# Reading swaps in a nanobody against a TonB C-terminal domain

A phenylalanine on a helix of the target sits at the heart of this binding site, with a strand and several charged loop residues nearby. The target is a TonB C-terminal domain-containing protein from the Telluria group, and the binder is a nanobody. All structures and shifts in binding here come from computation, with no measurement to confirm them.

Target sequence: MKQLCTAAVLATLTACAHAGSSEPAQRPVVEFSSCAKPAWPQQDLAAGHTGTVTLAFTVDEHGAVKDSSIVKSSGHPALDEAARSGIAKCRFKNGPGETTLQYVWIQEHGK

Starting nanobody: EVQLVESGGGLVKPGGSLRLSCAASGFTFSVFAMAWFRQAPGKEREFVSAINNDGSTDYADSVKGRFTISRDNAKNSLYLQMNSLRAEDTAVYYCARLRGGFASTDPDDFYFWGQGTLVTVSS

Numbering runs sequentially along each chain, not by an antibody scheme. Residues are the binder's unless labelled as the target's. Each trial makes its swaps on the baseline, the best design so far.

## Trial 1: D54Y, G100Y, G101I, D109Y

Does this variant retain, exceed or fall short of the starting design's predicted binding?

Result: It falls short. In the baseline, CDR3's G101 makes a backbone hydrogen bond with target V104, and D109 forms a salt bridge with target K37. Tyrosine cannot supply that charge, but the variant has no reliable pose, so the cause stays open.

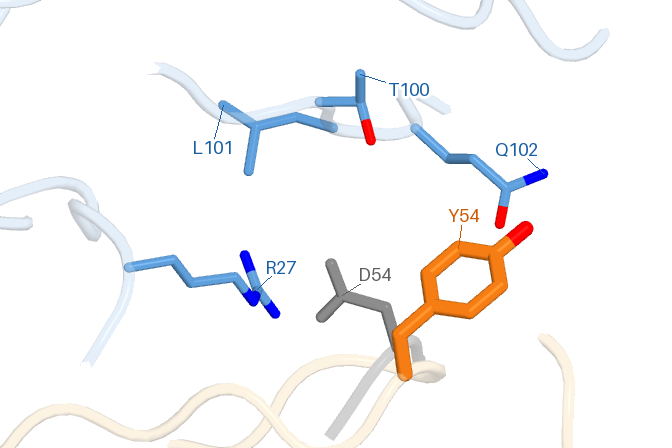
D54Y laid onto the baseline pose, with the old side chain gray, the new one orange and target R27, T100, L101 and Q102 blue. Throughout, dashed lines are the polar contacts of just the one model drawn; a bond that most other predictions lack is treated as absent in the text.

## Trial 2: D58E, Y111R

True or false: these swaps strengthen binding.

Result: True, predicted binding improves, and both are carried forward. In CDR2, E58 keeps its contacts with target F32 and K93 and adds a hydrogen bond to target S33, plausibly through longer reach. Position 111 shifts from target G110 to K111. New contacts from V31, N52 and N53 may help offset the like charges near both swapped residues.

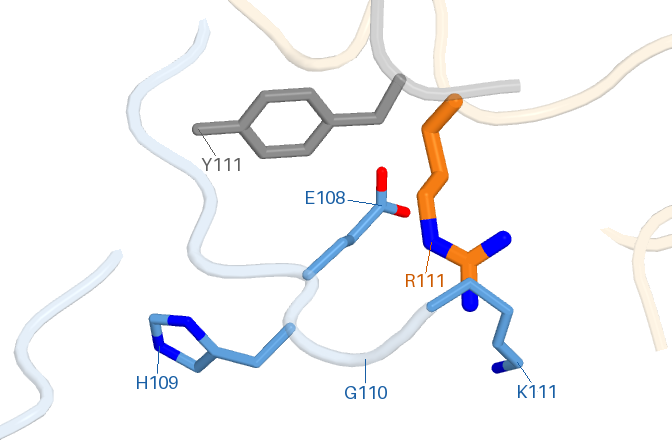
Y111R beside target E108, G110 and K111.

## Trial 3: D54N, S56D, A103G, R111A

Up, down or flat: where does predicted binding go?

Result: Up, by a wide margin, making this the baseline. Where S56 met only target V29, D56 also lies against target V30 and F32 and forms a salt bridge with target R27. N54 hydrogen-bonds to the backbone of target T100 instead of V30, G103 eases off target F32, and A111 removes a positive charge beside target K111. Better charge matching is a likely contributor, though no swap is isolated.

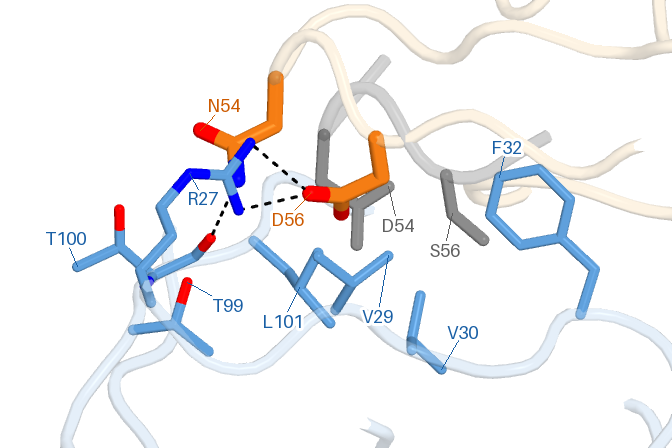
S56D and D54N with target R27, V29, V30, F32 and T100.

## Trial 4: F102H, A111G

How is binding affected by this pair?

Result: Hardly at all in the prediction, so the baseline stands. F102 fills a hydrophobic patch formed by target V30, F32, C35, I87, L101 and Y103. Histidine keeps all but target L101, suggesting that a smaller ring can serve. G111 lets go of target K111.

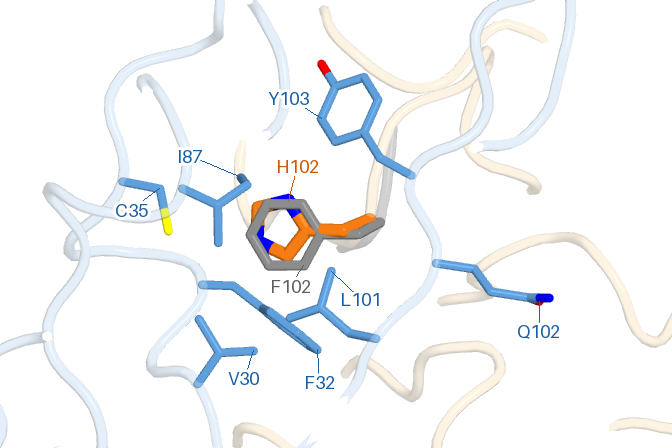
F102H among target V30, F32, C35, I87 and Y103.

## Trial 5: G55H, R99K, G101V, F102Y

Do these swaps reduce affinity?

Result: Yes, computed affinity drops sharply. V101 loses the backbone bond to target V104, K99 loses arginine's bond to target K111, and Y102 leaves target V30, F32 and C35. A hydroxyl may suit that oily patch poorly, but any of these losses could matter.

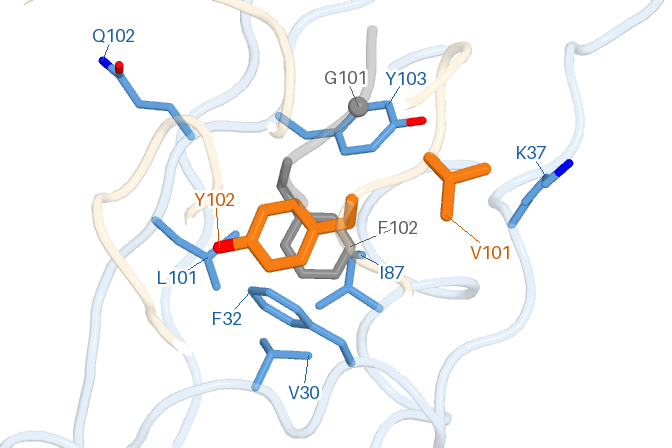
F102Y and G101V near target V30, F32, I87 and Y103.

## Trial 6: V31L, E58D, G103I, F112Y

Determine whether this variant retains, exceeds or falls short of the baseline's binding.

Result: It is predicted to fall short. I103 settles against target V30, F32 and C35 while F102 loses the latter two, as if the neighbours compete for space. D58 trades the hydrogen bond to target S33 for a salt bridge with target K93. L31 and Y112 only graze the target.

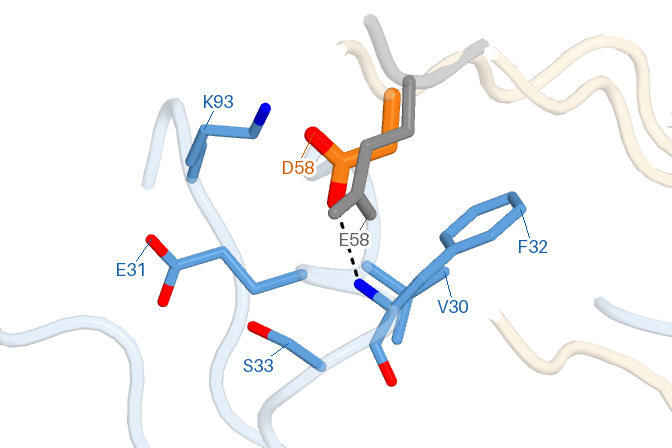
E58D beside target F32, S33 and K93.

## Trial 7: N53P, D56T

True or false: this pair tightens binding.

Result: False; modelled binding is far weaker, and no dependable pose emerges. Threonine lacks the charge that pairs D56 with target R27. N53 makes little contact, but proline there could distort CDR2.

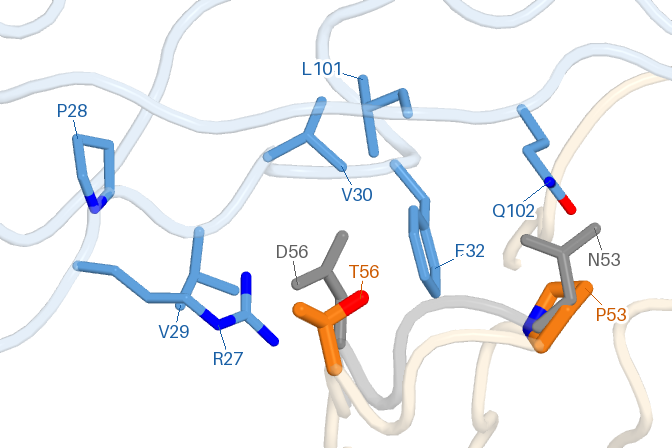
D56T and N53P laid onto the baseline pose near target R27, V29 and Q102.

## Trial 8: D56Y, E58K, R97H, F102W

Is expected binding up, down or flat?

Result: Down, steeply. The swaps remove the salt-bridge partners of target R27 and E108, reverse the charge at 58 and enlarge the ring at 102. Without a trustworthy pose, these remain only possible causes.

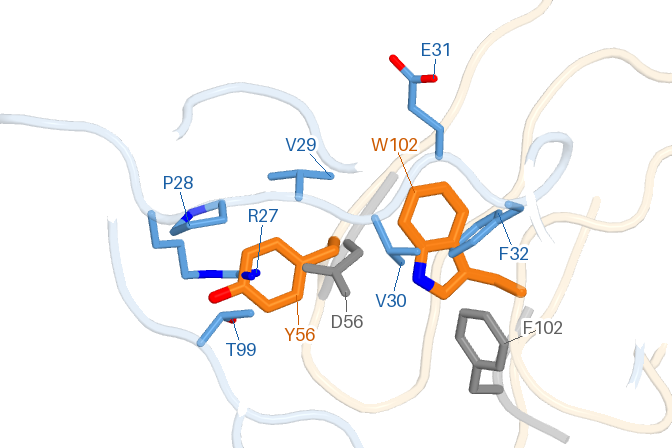
F102W and D56Y laid onto the baseline pose near target R27, V30 and F32.

## Trial 9: N54D, D56I, S104T, T105P

How do these swaps affect predicted binding?

Result: Very negatively. The variant cannot be placed with confidence. D56's charge pairing with target R27 is necessarily gone, and an acid at 54 apparently does not rescue this combination. S104 and T105 only skim the target, though proline could reshape their loop.

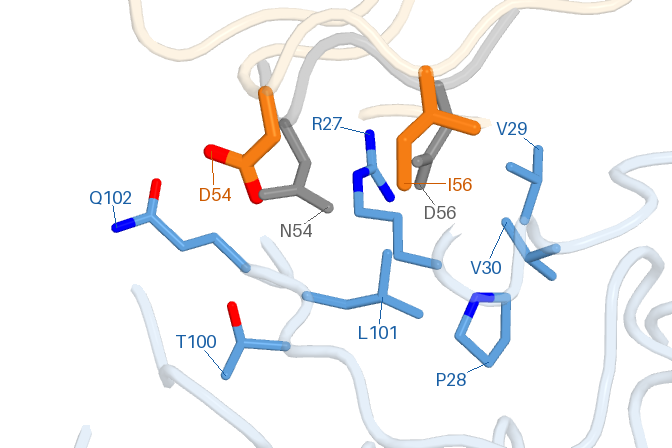
D56I and N54D laid onto the baseline pose near target R27, V29 and T100.

## Trial 10: F102M, D109E

Does this pair reduce affinity?

Result: No, predicted affinity rises, and both swaps join the baseline. M102 covers the same hydrophobic patch except target L101, and E109 keeps the salt bridge with target K37. E58 adds a bond to the backbone of target S33. Flexible methionine may fit more comfortably, but such similar contacts do not fully explain the gain.

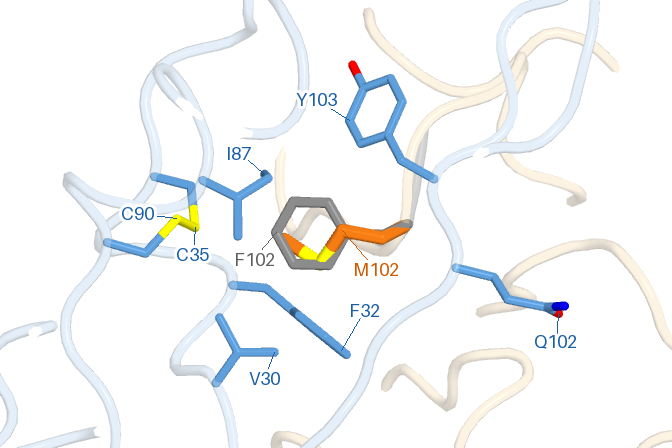
F102M among target V30, F32, C35, I87 and Y103.

## Trial 11: N54S, G101V

Does this variant match, exceed or fall short of the baseline's computed binding?

Result: It falls far short and has no reliable pose. In the baseline, N54 and G101 hydrogen-bond to the target's strand at T100 and V104. Serine may be too short, and valine may crowd a close backbone approach, consistent with the earlier branched replacements of G101.

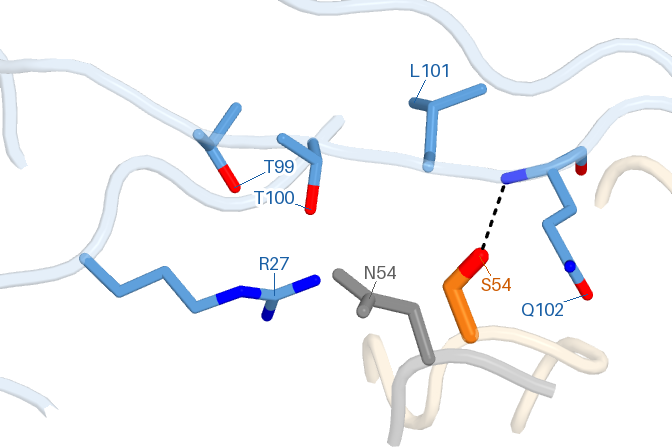
N54S beside target R27, T100 and L101.

## Trial 12: N52Y, R97K

True or false: these swaps improve binding.

Result: False; predicted binding weakens greatly. Y52 still touches target F32, and K97 still pairs with target E108. However, D56 loses target V30 and F32, and N54 loses target L101, suggesting that the bulky tyrosine displaces its CDR2 neighbours.

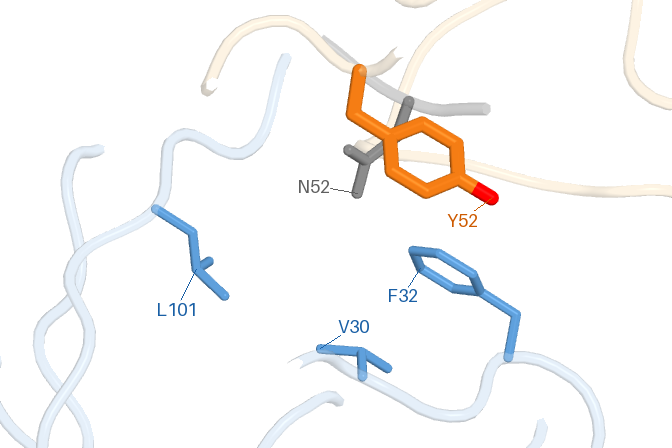
N52Y beside target V30, F32 and L101.

## Trial 13: D56Q, R99K

Answer with up, down or flat: how does modelled binding move?

Result: Far down. Neutral Q56 gives up the salt bridge with target R27 and holds only target V29. N54's bond to target R27 also disappears, and K99 lacks arginine's hydrogen bond to the backbone of target K111. Either swap could be responsible.

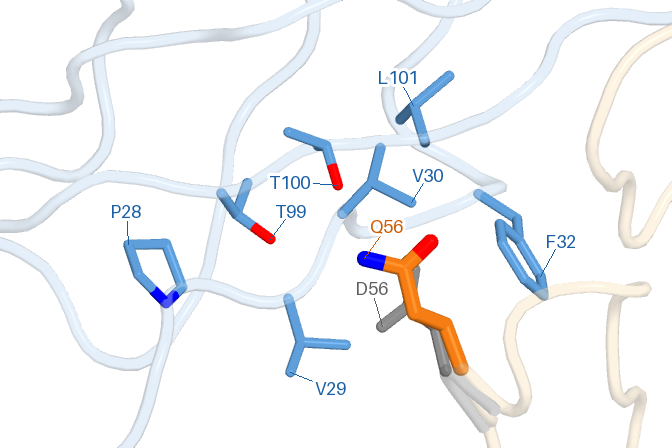
D56Q near target V29, V30 and F32.

## Trial 14: G55M, D56P

How is expected binding affected here?

Result: Negatively. M55 gains contact with target R27 and V29, but P56 has no salt bridge and merely brushes target V29. A50 and N52 also come away from target F32. The added packing seems insufficient to cover these losses.

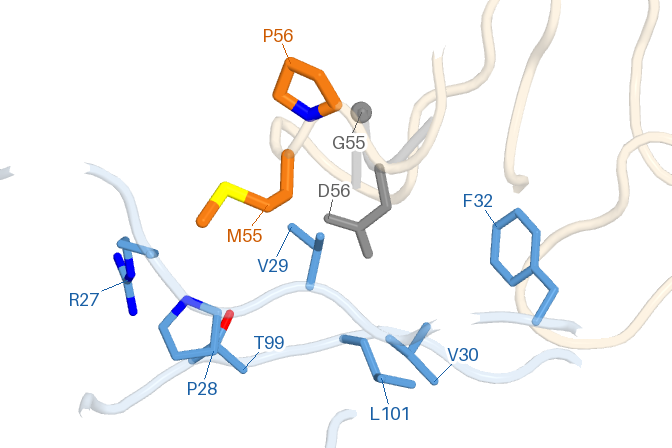
D56P and G55M with target R27, V29 and F32.

## Trial 15: G103W, F112Y

Do these swaps lower affinity?

Result: Yes, predicted affinity falls a long way. W103 rests on target F32, while A50 loses that contact and E58 loses its bonds to the target backbone. Tryptophan may be wedging CDR2 away. Y112 also loosens the packing F112 had against target E108.

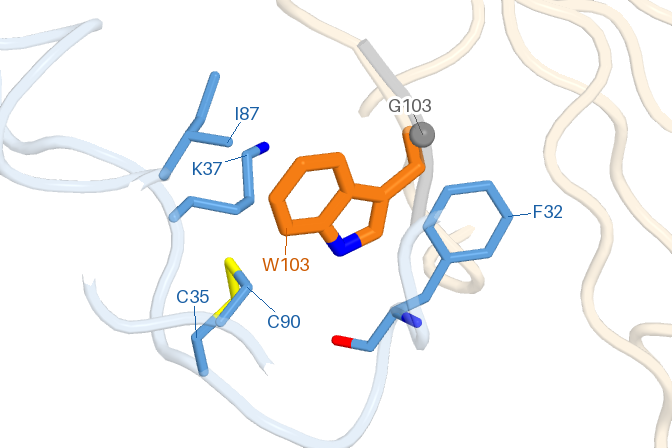
G103W beside target F32, C35 and K37.

## Trial 16: E58D, G103T

Determine whether this pair retains, exceeds or falls short of the baseline's predicted binding.

Result: It falls far short. The shorter D58 loses both hydrogen bonds to target S33. T103 meets target F32 while M102 loses target F32 and C35, echoing the apparent crowding by isoleucine at 103.

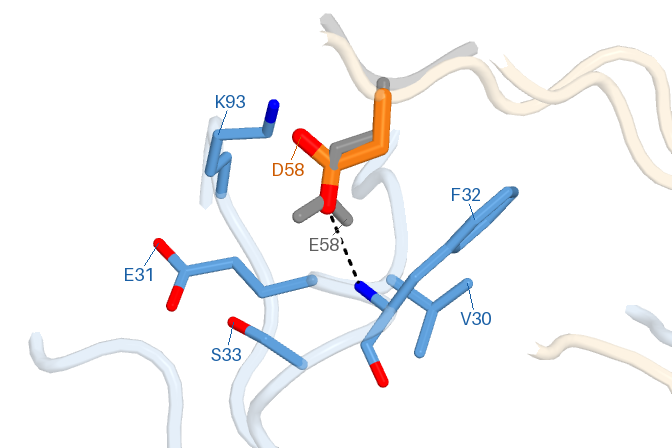
E58D with target E31, F32, S33 and K93.

## Trial 17: F32Y, D56E

True or false: these swaps strengthen binding.

Result: False; computed binding is much weaker. E56 keeps the salt bridge with target R27 but loses target V30 and F32, so charge alone may not suffice. In CDR1, the binder's F32 lay against target I106, which Y32 scarcely reaches.

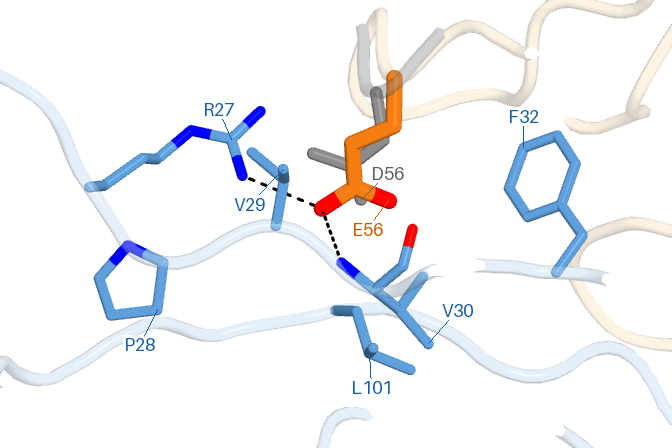
D56E beside target R27, V29, V30 and F32.

## The final design

The best design is the trial 10 variant, predicted to bind far better than the start. Its net swaps are D54N, S56D, D58E, F102M, A103G, D109E and Y111A.

Final sequence: EVQLVESGGGLVKPGGSLRLSCAASGFTFSVFAMAWFRQAPGKEREFVSAINNNGDTEYADSVKGRFTISRDNAKNSLYLQMNSLRAEDTAVYYCARLRGGMGSTDPDEFAFWGQGTLVTVSS

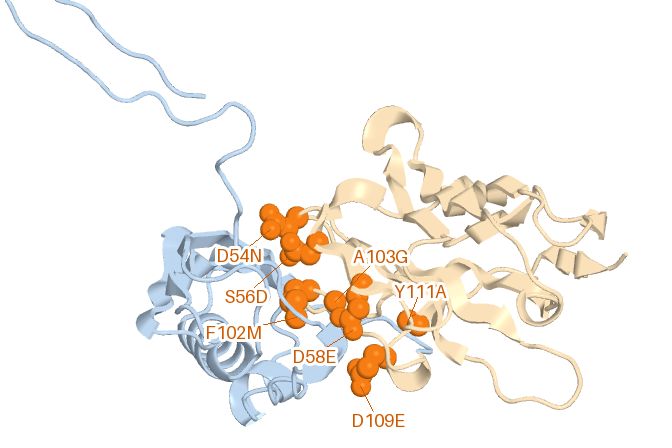
The final complex, with the target pale blue, the binder pale orange and side chains that differ from the start as orange spheres.

## What this target wants

Every trial combines swaps, so preferences at single positions are inferences.

In CDR2, the predictions favor aspartate at 56, a short acid that pairs with target R27 while lying against target V29, V30 and F32. They favor the longer glutamate at 58, which reaches target S33, and asparagine at 54 for the target's strand. Compact A50 and N52 flank target F32.

In CDR3, they favor a flexible hydrophobic side chain at 102, with methionine in the best design and phenylalanine or histidine apparently tolerated. Glycine is favored on both sides: G101 bonds to the backbone of target V104, and G103 seems to leave room around target F32. At the rim, R97 pairs with target E108, an acid at 109 pairs with target K37, and R99 bonds to the backbone of target K111.

The predictions argue against replacing D56, shortening E58, adding bulk at 52, 101 or 103, and putting tyrosine or tryptophan at 102. A larger side chain can touch target F32 and still accompany weaker predicted binding when its neighbours lose their contacts.